The target is a STAS-like domain-containing protein from Gammaproteobacteria.

Target sequence: MSEKIAEFDIGIDFNAFPGGRFIADGPASGEEFRDQHLARLVAENDKVVIYFDNAMGYGSSFLEEAFGGLVRKKIIAREELLKKLDLRTEQDSVKNSVIEYIKKA

Starting binder: MPPLTPEERRELERLFRRYGRRYPRFFRRQERRLRGPDFERYARSAYNFAVRAARDPDVVLAHP

Predicted starting complex, target first:
């Protein structure tokens, strides 16, 4: 059995215009992205490749709820998540923020 | 999702003109999505994003 790798493109497979923190804030929230996609991806796969650069951009609340929220809600352990994620973006600030949110969650 | 009001639609159109000149490949792709059967959902997301980006300094654009 090969290592199971999933790829997910936020802008194409979820929404090109990510929203705020919670579902109550409107469509394409970090909560929605976490609960409908990320949780399953990290639970079912050995590696998860996330592409960021086909969405228009990201606010801190979206990123923190989606990625920090995986750890905060105990969906996956912090160190396991850091090893499992491959964050693909030309925007270093987005990548660094996601890593920081995971570490601080 | 409720459809955009006429005022919201005008604001979205202003966003697309401004950002489409600056990021033409990205917005050409999104325009095709906005012409599909989920137009109202994507239009609402685009409008909400534009409002958030204008008000929140923490929003990072993925396409400069």
């Amino acid at each position: 059995m090969s290592e199971k790798i999933a790829e997910f493109d936020i802008g194409i497979d979820f929404n090109a215009f990510p929203g705020g923190r919670f579902i109550a804030d409107g469509p394409a929230s970090g909560e929605e992205f976490r609960d409908q996609h990320l949780a399953r991806l990290v639970a079912e796969n050995d590696k998860v490749v996330i592409y960021f650069d086909n969405a228009m951009g990201y606010g801190s609340s979206f990123l923190e709820e989606a990625f920090g929220g995986l750890v905060r809600k105990k969906i996956i352990a912090r160190e396991e998540l850091l090893k499992k994620l491959d964050l693909r973006t030309e925007q270093d600030s987005v990548k660094n923020s996601v890593i920081e949110y995971i570490k601080k969650a | 999702m409720p459809p955009l009001t006429p005022e919201e639609r005008r604001e979205l159109e202003r966003l697309f003109r401004r950002y489409g000149r600056r990021y033409p490949r990205f917005f050409r792709r999104q325009e095709r999505r906005l012409r599909g059967p989920d137009f109202e959902r994507y239009a609402r997301s685009a409008y909400n994003f534009a409002v958030r980006a204008a008000r929140d300094p923490d929003v990072v654009l993925a396409h400069p």

All structures and outcomes below come from a structural model, so they are plausible predictions that have not been checked by experiment.

## Mutant 1: P24→L

The binder's P24, in helix 2, has no steady contact with the target. What does P24→L do?

Result: Predicted affinity increases sharply, and this becomes the baseline. L24 has no steady contact either, but the interface shifts. The binder's Y23 gains a hydrogen bond to the backbone of target M56, V59 meets target G59, and L61's backbone bonds to target Q91. Binder Y19 and F27 leave target M56, and F26 leaves target A55. Removing a proline may let helix 2 settle into a better shape.

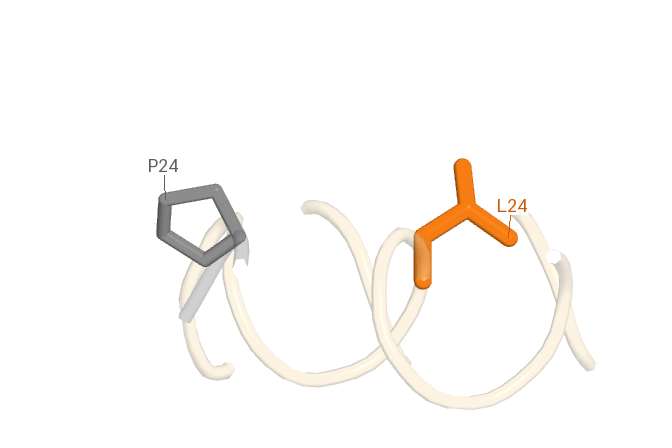
P24→L, with the old binder overlaid on the new pose, the old side chain gray and the new one orange; target residues, blue in other close-ups, are too distant to draw. Dashes in these pictures mark polar contacts in a single prediction; a bond that most other predictions lack is treated as absent in the text.

## Mutant 2: R52→A and A62→K

Binder R52, in helix 3, rests against target G19. A62, in the C-terminal loop, touches target M56 and shares a backbone hydrogen bond with it. How do R52→A and A62→K fare together?

Result: The pair is predicted to weaken binding. K62 keeps the M56 contacts and adds a hydrogen bond to the backbone of target D53, while A52 loses hold of G19. That loss may outweigh the gain, though neither edit is tested alone.

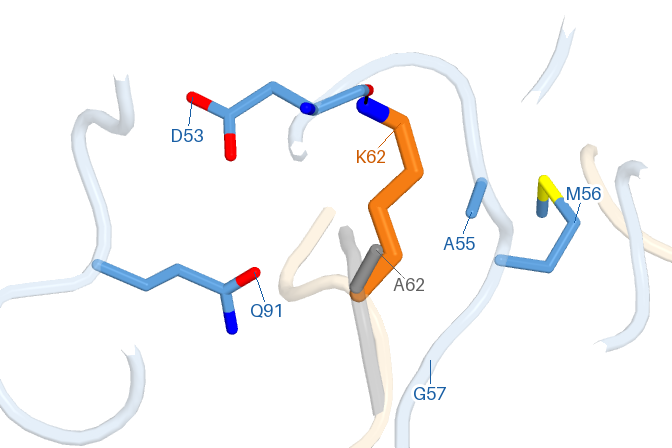
A62→K, with target D53, A55, M56, G57 and Q91.

## Mutant 3: L61→T

In the same loop, binder L61 hydrogen-bonds through its backbone to target Q91. What happens with L61→T?

Result: The modelled interaction gets much weaker. T61 only grazes target M56, G57 and Q91, and binder V59 comes off target G59. Threonine, shorter and branched near the backbone, may change how the loop lies.

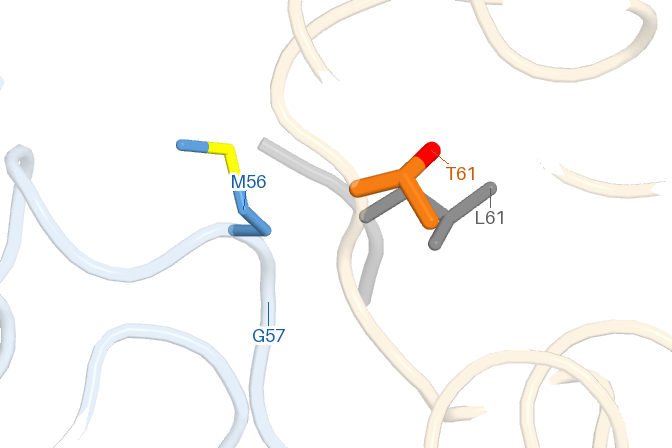
L61→T beside target M56 and G57.

## Mutant 4: F16→W and F26→Y

Binder F16, in helix 1, leans on target F17, while F26, in helix 2, covers target A16, F17 and M56. What comes of F16→W with F26→Y?

Result: This mutant is predicted to bind far worse. The model cannot place it with confidence, so there are no reliable contacts to explain why. Extra bulk or polarity at this hydrophobic patch is a possible cause.

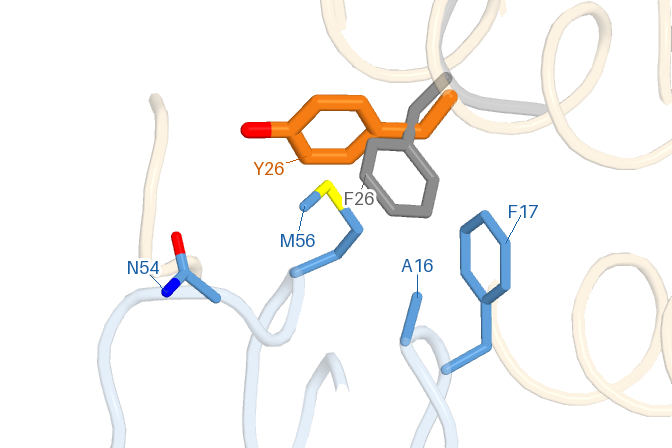
F26→Y, with target A16, F17, N54 and M56.

## Mutant 5: F26→Y and L61→A

The binder's F26 sits on that same patch, and L61's backbone bonds to target Q91. What if F26→Y is paired with L61→A?

Result: Predicted affinity decreases steeply, and the binder adopts a different pose. Y26 now hydrogen-bonds to the backbone of target D53 and A55 and lies against A55 and M56, away from A16 and F17. A61 has no lasting contact. The hydroxyl may favor a different seat, but trimming L61 could also be responsible.

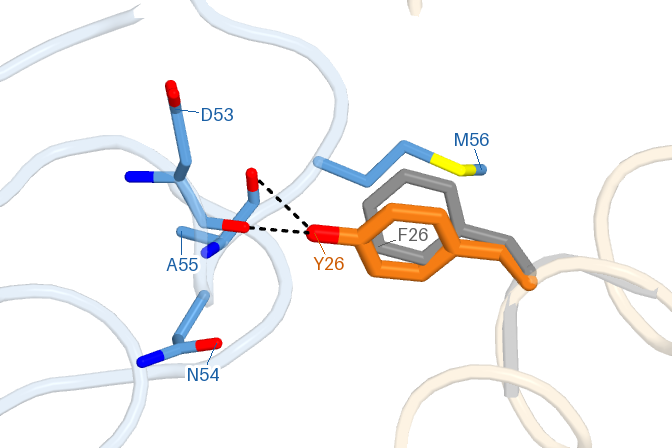
F26→Y, with the old binder overlaid on the new pose, near target D53, N54, A55 and M56.

## Mutant 6: A62→Y

Binder A62 meets target M56 through packing and a backbone hydrogen bond. How does A62→Y change things?

Result: The edit is predicted to strengthen binding and joins the baseline. Y62 keeps the backbone bond, nestles among target F52, D53, M56, Y58, Q91 and V94, and hydrogen-bonds to D53 and T89. Binder L61 gives up its bond to Q91. Tyrosine seems to fill space that alanine left empty, with polar partners in reach of its hydroxyl.

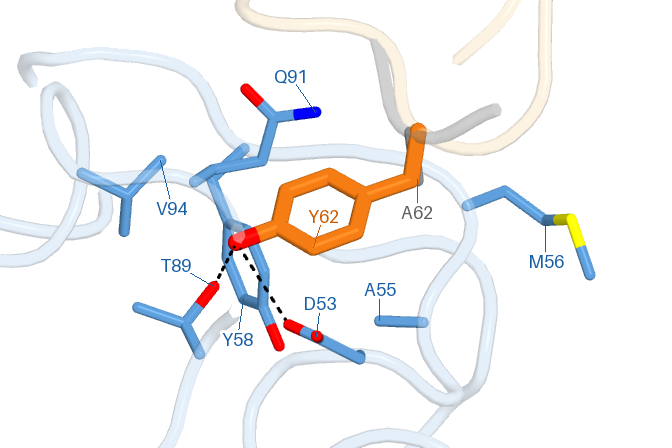
A62→Y among target D53, A55, M56, Y58, T89, Q91 and V94.

## Mutant 7: N48→R

Binder N48, in helix 3, just brushes target D25, G26 and P27. What is the effect of N48→R?

Result: It is predicted to be very damaging. R48 hydrogen-bonds to the backbone of D25 and contacts P27, but binder R41 loses both P27 and its salt bridge to target E32. Another arginine on this already positive helix face may displace a more valuable interaction.

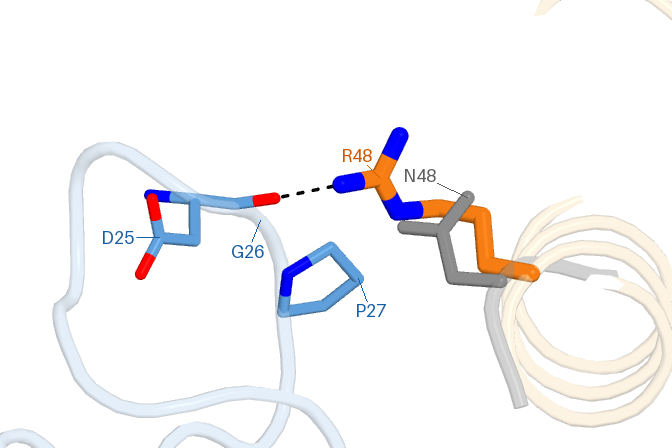
N48→R next to target D25, G26 and P27.

## Mutant 8: F26→M and N48→L

With binder F26 on target A16, F17 and M56, and N48 skimming target D25, G26 and P27, what do F26→M and N48→L do?

Result: The modelled interaction gets stronger, and both edits are carried forward. Each new residue has the same partners as the old one, while binder Y42 gains contact with target N15 and S45 with target P27. Flexible methionine may fit the patch more comfortably, and leucine favors a helix more than asparagine does, but the credit cannot be divided.

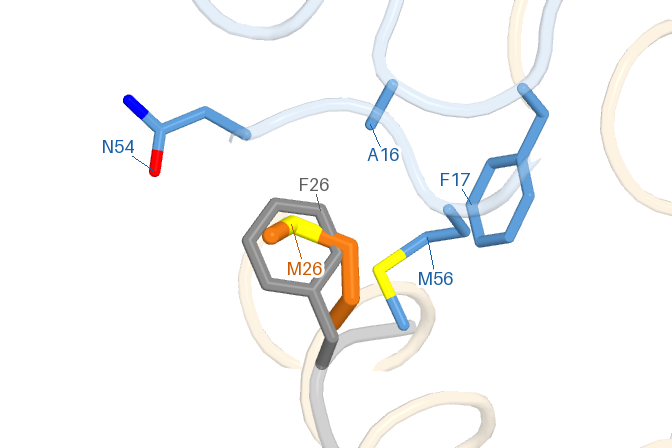
F26→M, with target A16, F17, N54 and M56.

## Mutant 9: R41→Q

Binder R41, in helix 3, lies against target P27 and forms a salt bridge with target E32. Where does R41→Q lead?

Result: The mutant is predicted to bind worse. Q41 loses the salt bridge and hardly reaches P27, and binder S45 slips off P27 too. Glutamine, neutral and shorter, appears unable to span the two target residues.

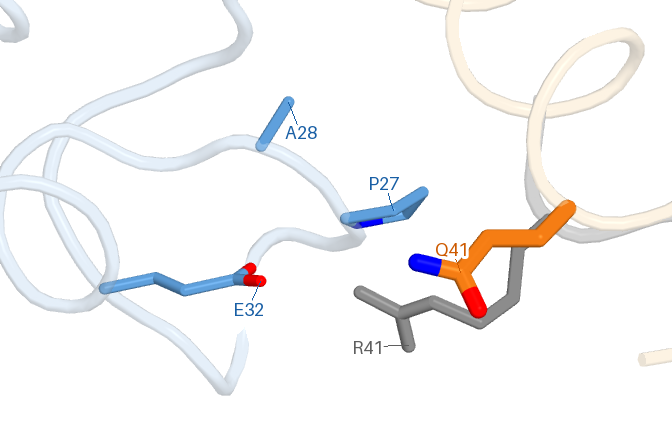
R41→Q facing target P27, A28 and E32.

## Mutant 10: R44→L and L61→F

Binder R44, in helix 3, touches target P27. L61 now makes only faint contact with target M56, G57 and Q91. What follows from R44→L and L61→F?

Result: Binding is predicted to weaken greatly. L44 stays on P27, F61's backbone bonds to Q91, and binder R22 bonds to the backbone of target D53. However, binder M1 leaves P27, Y23 loses its bond to M56, and V59 leaves target G59. The scattered losses suggest a broad disturbance, which either edit could cause.

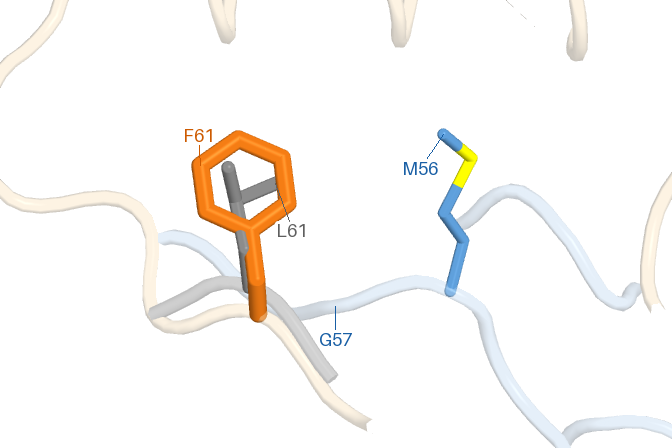
L61→F beside target M56 and G57.

## Mutant 11: F27→Y

Binder F27, in helix 2, contacts target F17. Does F27→Y make a difference?

Result: Predicted affinity is essentially unchanged, and the baseline keeps F27. Y27 touches F17 only lightly, and binder V60 loses contact with target Q91. Keeping an aromatic ring may be enough here.

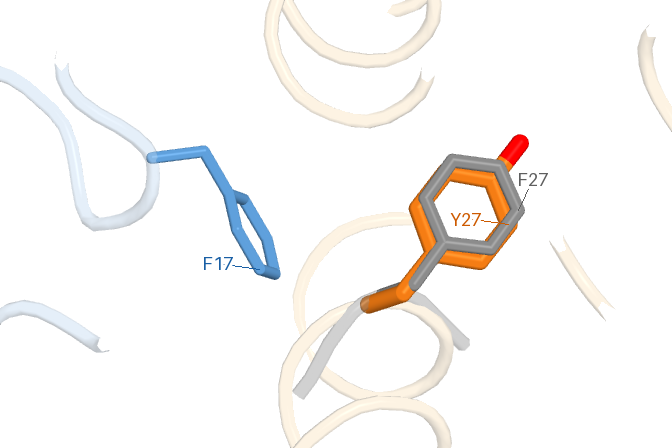
F27→Y near target F17.

## Mutant 12: S45→A

Binder S45, in helix 3, hydrogen-bonds to target N15 and touches target P27. What does S45→A do?

Result: The edit is predicted to be tolerated, with no clear gain, so S45 stays. A45 keeps P27 but cannot bond to N15, and binder Y62 loses its hydrogen bond to target D53. The serine hydroxyl seems dispensable, or alanine's preference for helices may make up for it.

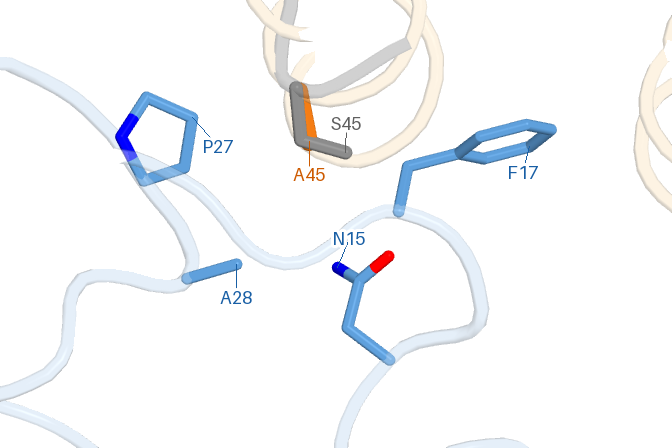
S45→A, with target N15, F17, P27 and A28.

## Mutant 13: F27→D

Back at binder F27, which rests on target F17, how does F27→D fare?

Result: The modelled interaction becomes far weaker. D27 has no stable target contact, binder M26 leaves target A16 and M56, and Y23 loses its bond to M56. Binder L48 gains target P27 and L61 bonds to target Q91, without making up the difference. Since tyrosine is tolerated, the ring probably supports helix 2's packing in a way that a small, charged residue cannot.

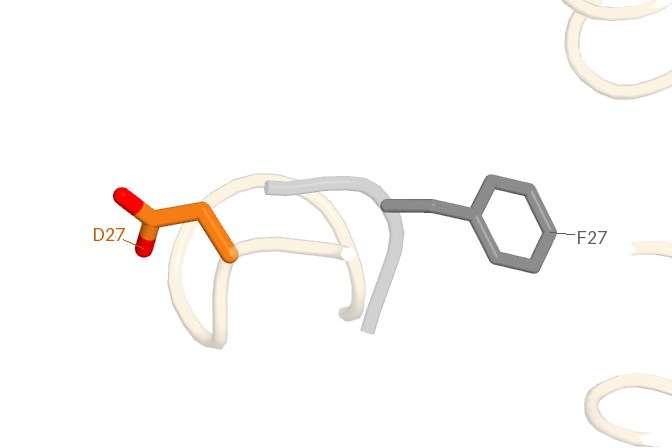
F27→D, with the old binder overlaid on the new pose and no target residue near enough to draw.

## Mutant 14: R41→L

Binder R41 spans target P27 and E32. What happens with R41→L?

Result: Predicted affinity decreases. L41 keeps P27, which binder L48 now also contacts, but it offers nothing to E32. Binder M26, Y42 and S45 lose target F17, N15 and P27, respectively. Together with the glutamine mutant, this suggests that reaching E32 matters.

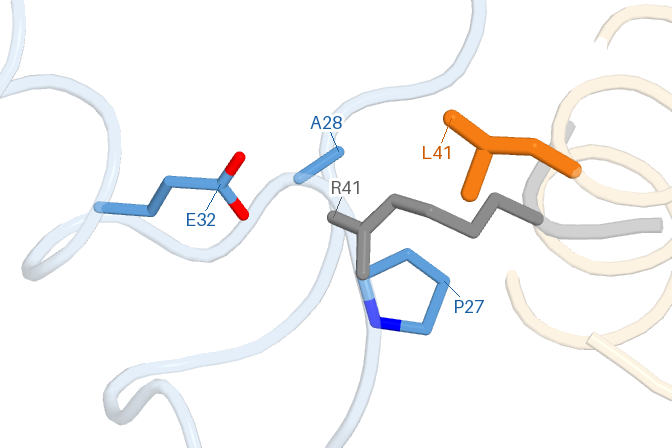
R41→L facing target P27, A28 and E32.

## Mutant 15: S45→T

Binder S45 bonds to target N15 and sits against target P27. What about S45→T?

Result: This edit is predicted to weaken binding. T45 presses on target F17 and P27, without the bond to N15. Binder L48 gains P27 and L61 bonds to target Q91, but M26, Y42 and R44 lose target A16, N15 and P27, respectively. Alanine also drops the N15 bond with no predicted penalty, so threonine's branched bulk is the likelier problem.

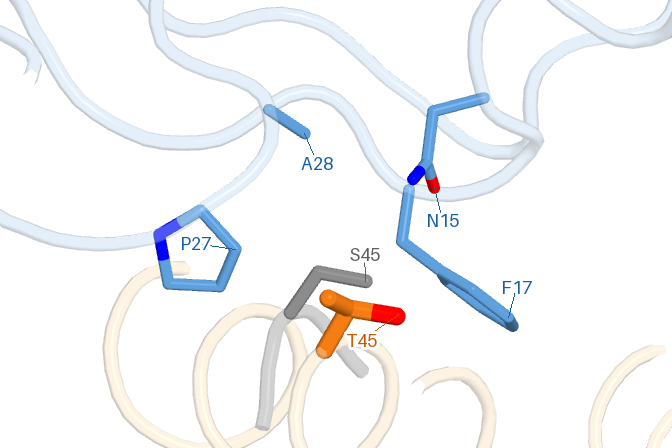
S45→T, with target N15, F17, P27 and A28.

## Mutant 16: A46→I and D58→L

Binder A46, in helix 3, packs against target F17, and the loop residue D58 grazes target Y58, G59 and S60. How do A46→I and D58→L play out?

Result: The pair is predicted to be highly damaging, and no dependable pose emerges. Isoleucine might crowd F17, or losing aspartate might unsettle the loop, but there are no trustworthy contacts to tell these apart.

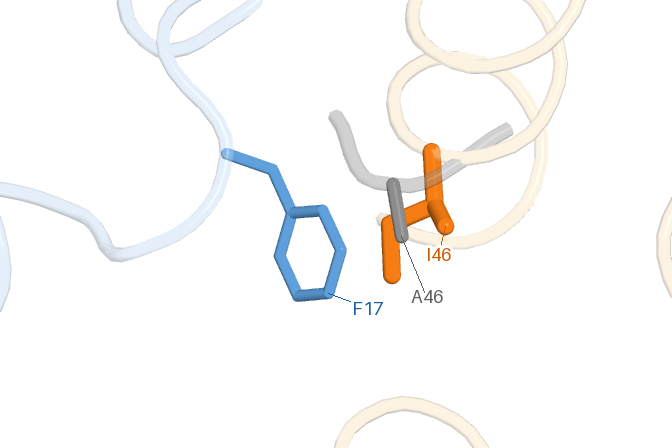
A46→I against target F17.

## Mutant 17: R41→Y and Y42→F

Binder R41 contacts target P27 and pairs with E32, while its helix 3 neighbor Y42 touches target N15, A16 and F17. What do R41→Y and Y42→F do together?

Result: This mutant is predicted to bind better and becomes the baseline. Y41 lies on P27 and hydrogen-bonds to E32 and the backbone of target A28. F42 keeps only F17, and binder V60 loses target Q91. Tyrosine seems to provide the reach that glutamine and leucine lack, even without a charge, though Y42→F may share the credit.

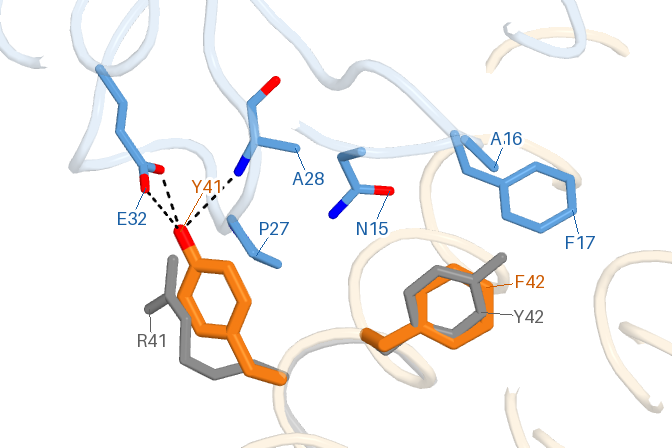
R41→Y and Y42→F, with target N15, A16, F17, P27, A28 and E32.

## What this target wants

The best design is mutant 17, which carries P24→L, F26→M, R41→Y, Y42→F, N48→L and A62→Y and is predicted to bind far better than the start.

Final binder: MPPLTPEERRELERLFRRYGRRYLRMFRRQERRLRGPDFEYFARSAYLFAVRAARDPDVVLYHP

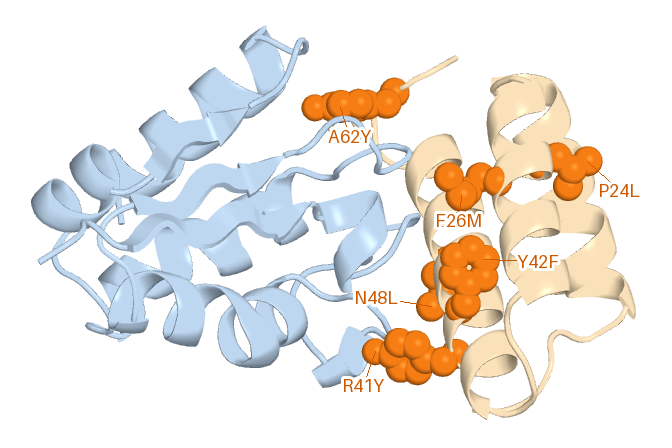
The final complex, with the target pale blue, the binder pale orange and the side chains that differ from the start as orange spheres.

The predictions favor a hydrophobic cover over target F17 and M56. Binder F16, M26, F42, A46 and F49 surround F17, while Y23, M26 and F49 meet M56. Behind these contacts, helix 2 does best with leucine in place of proline at 24 and an aromatic ring at 27.

Near target P27, the model prefers a long side chain at binder position 41 with a polar tip that reaches target E32, such as tyrosine or arginine. Position 45 should stay small, as serine or alanine, and leucine is accommodated at 48.

In the binder's C-terminal loop, V60 and Y62 make backbone hydrogen bonds with target Y58 and M56. Tyrosine is favored at 62, where it can pack and bond to target D53 and T89. L61 is best kept, since every mutant replacing it is predicted to bind much worse.

The predictions argue against aspartate at binder position 27, glutamine or leucine at 41, threonine at 45 or 61, and arginine at 48. Tyrosine at 26 and larger residues at 16 or 46 also look risky, although these appear only alongside other edits.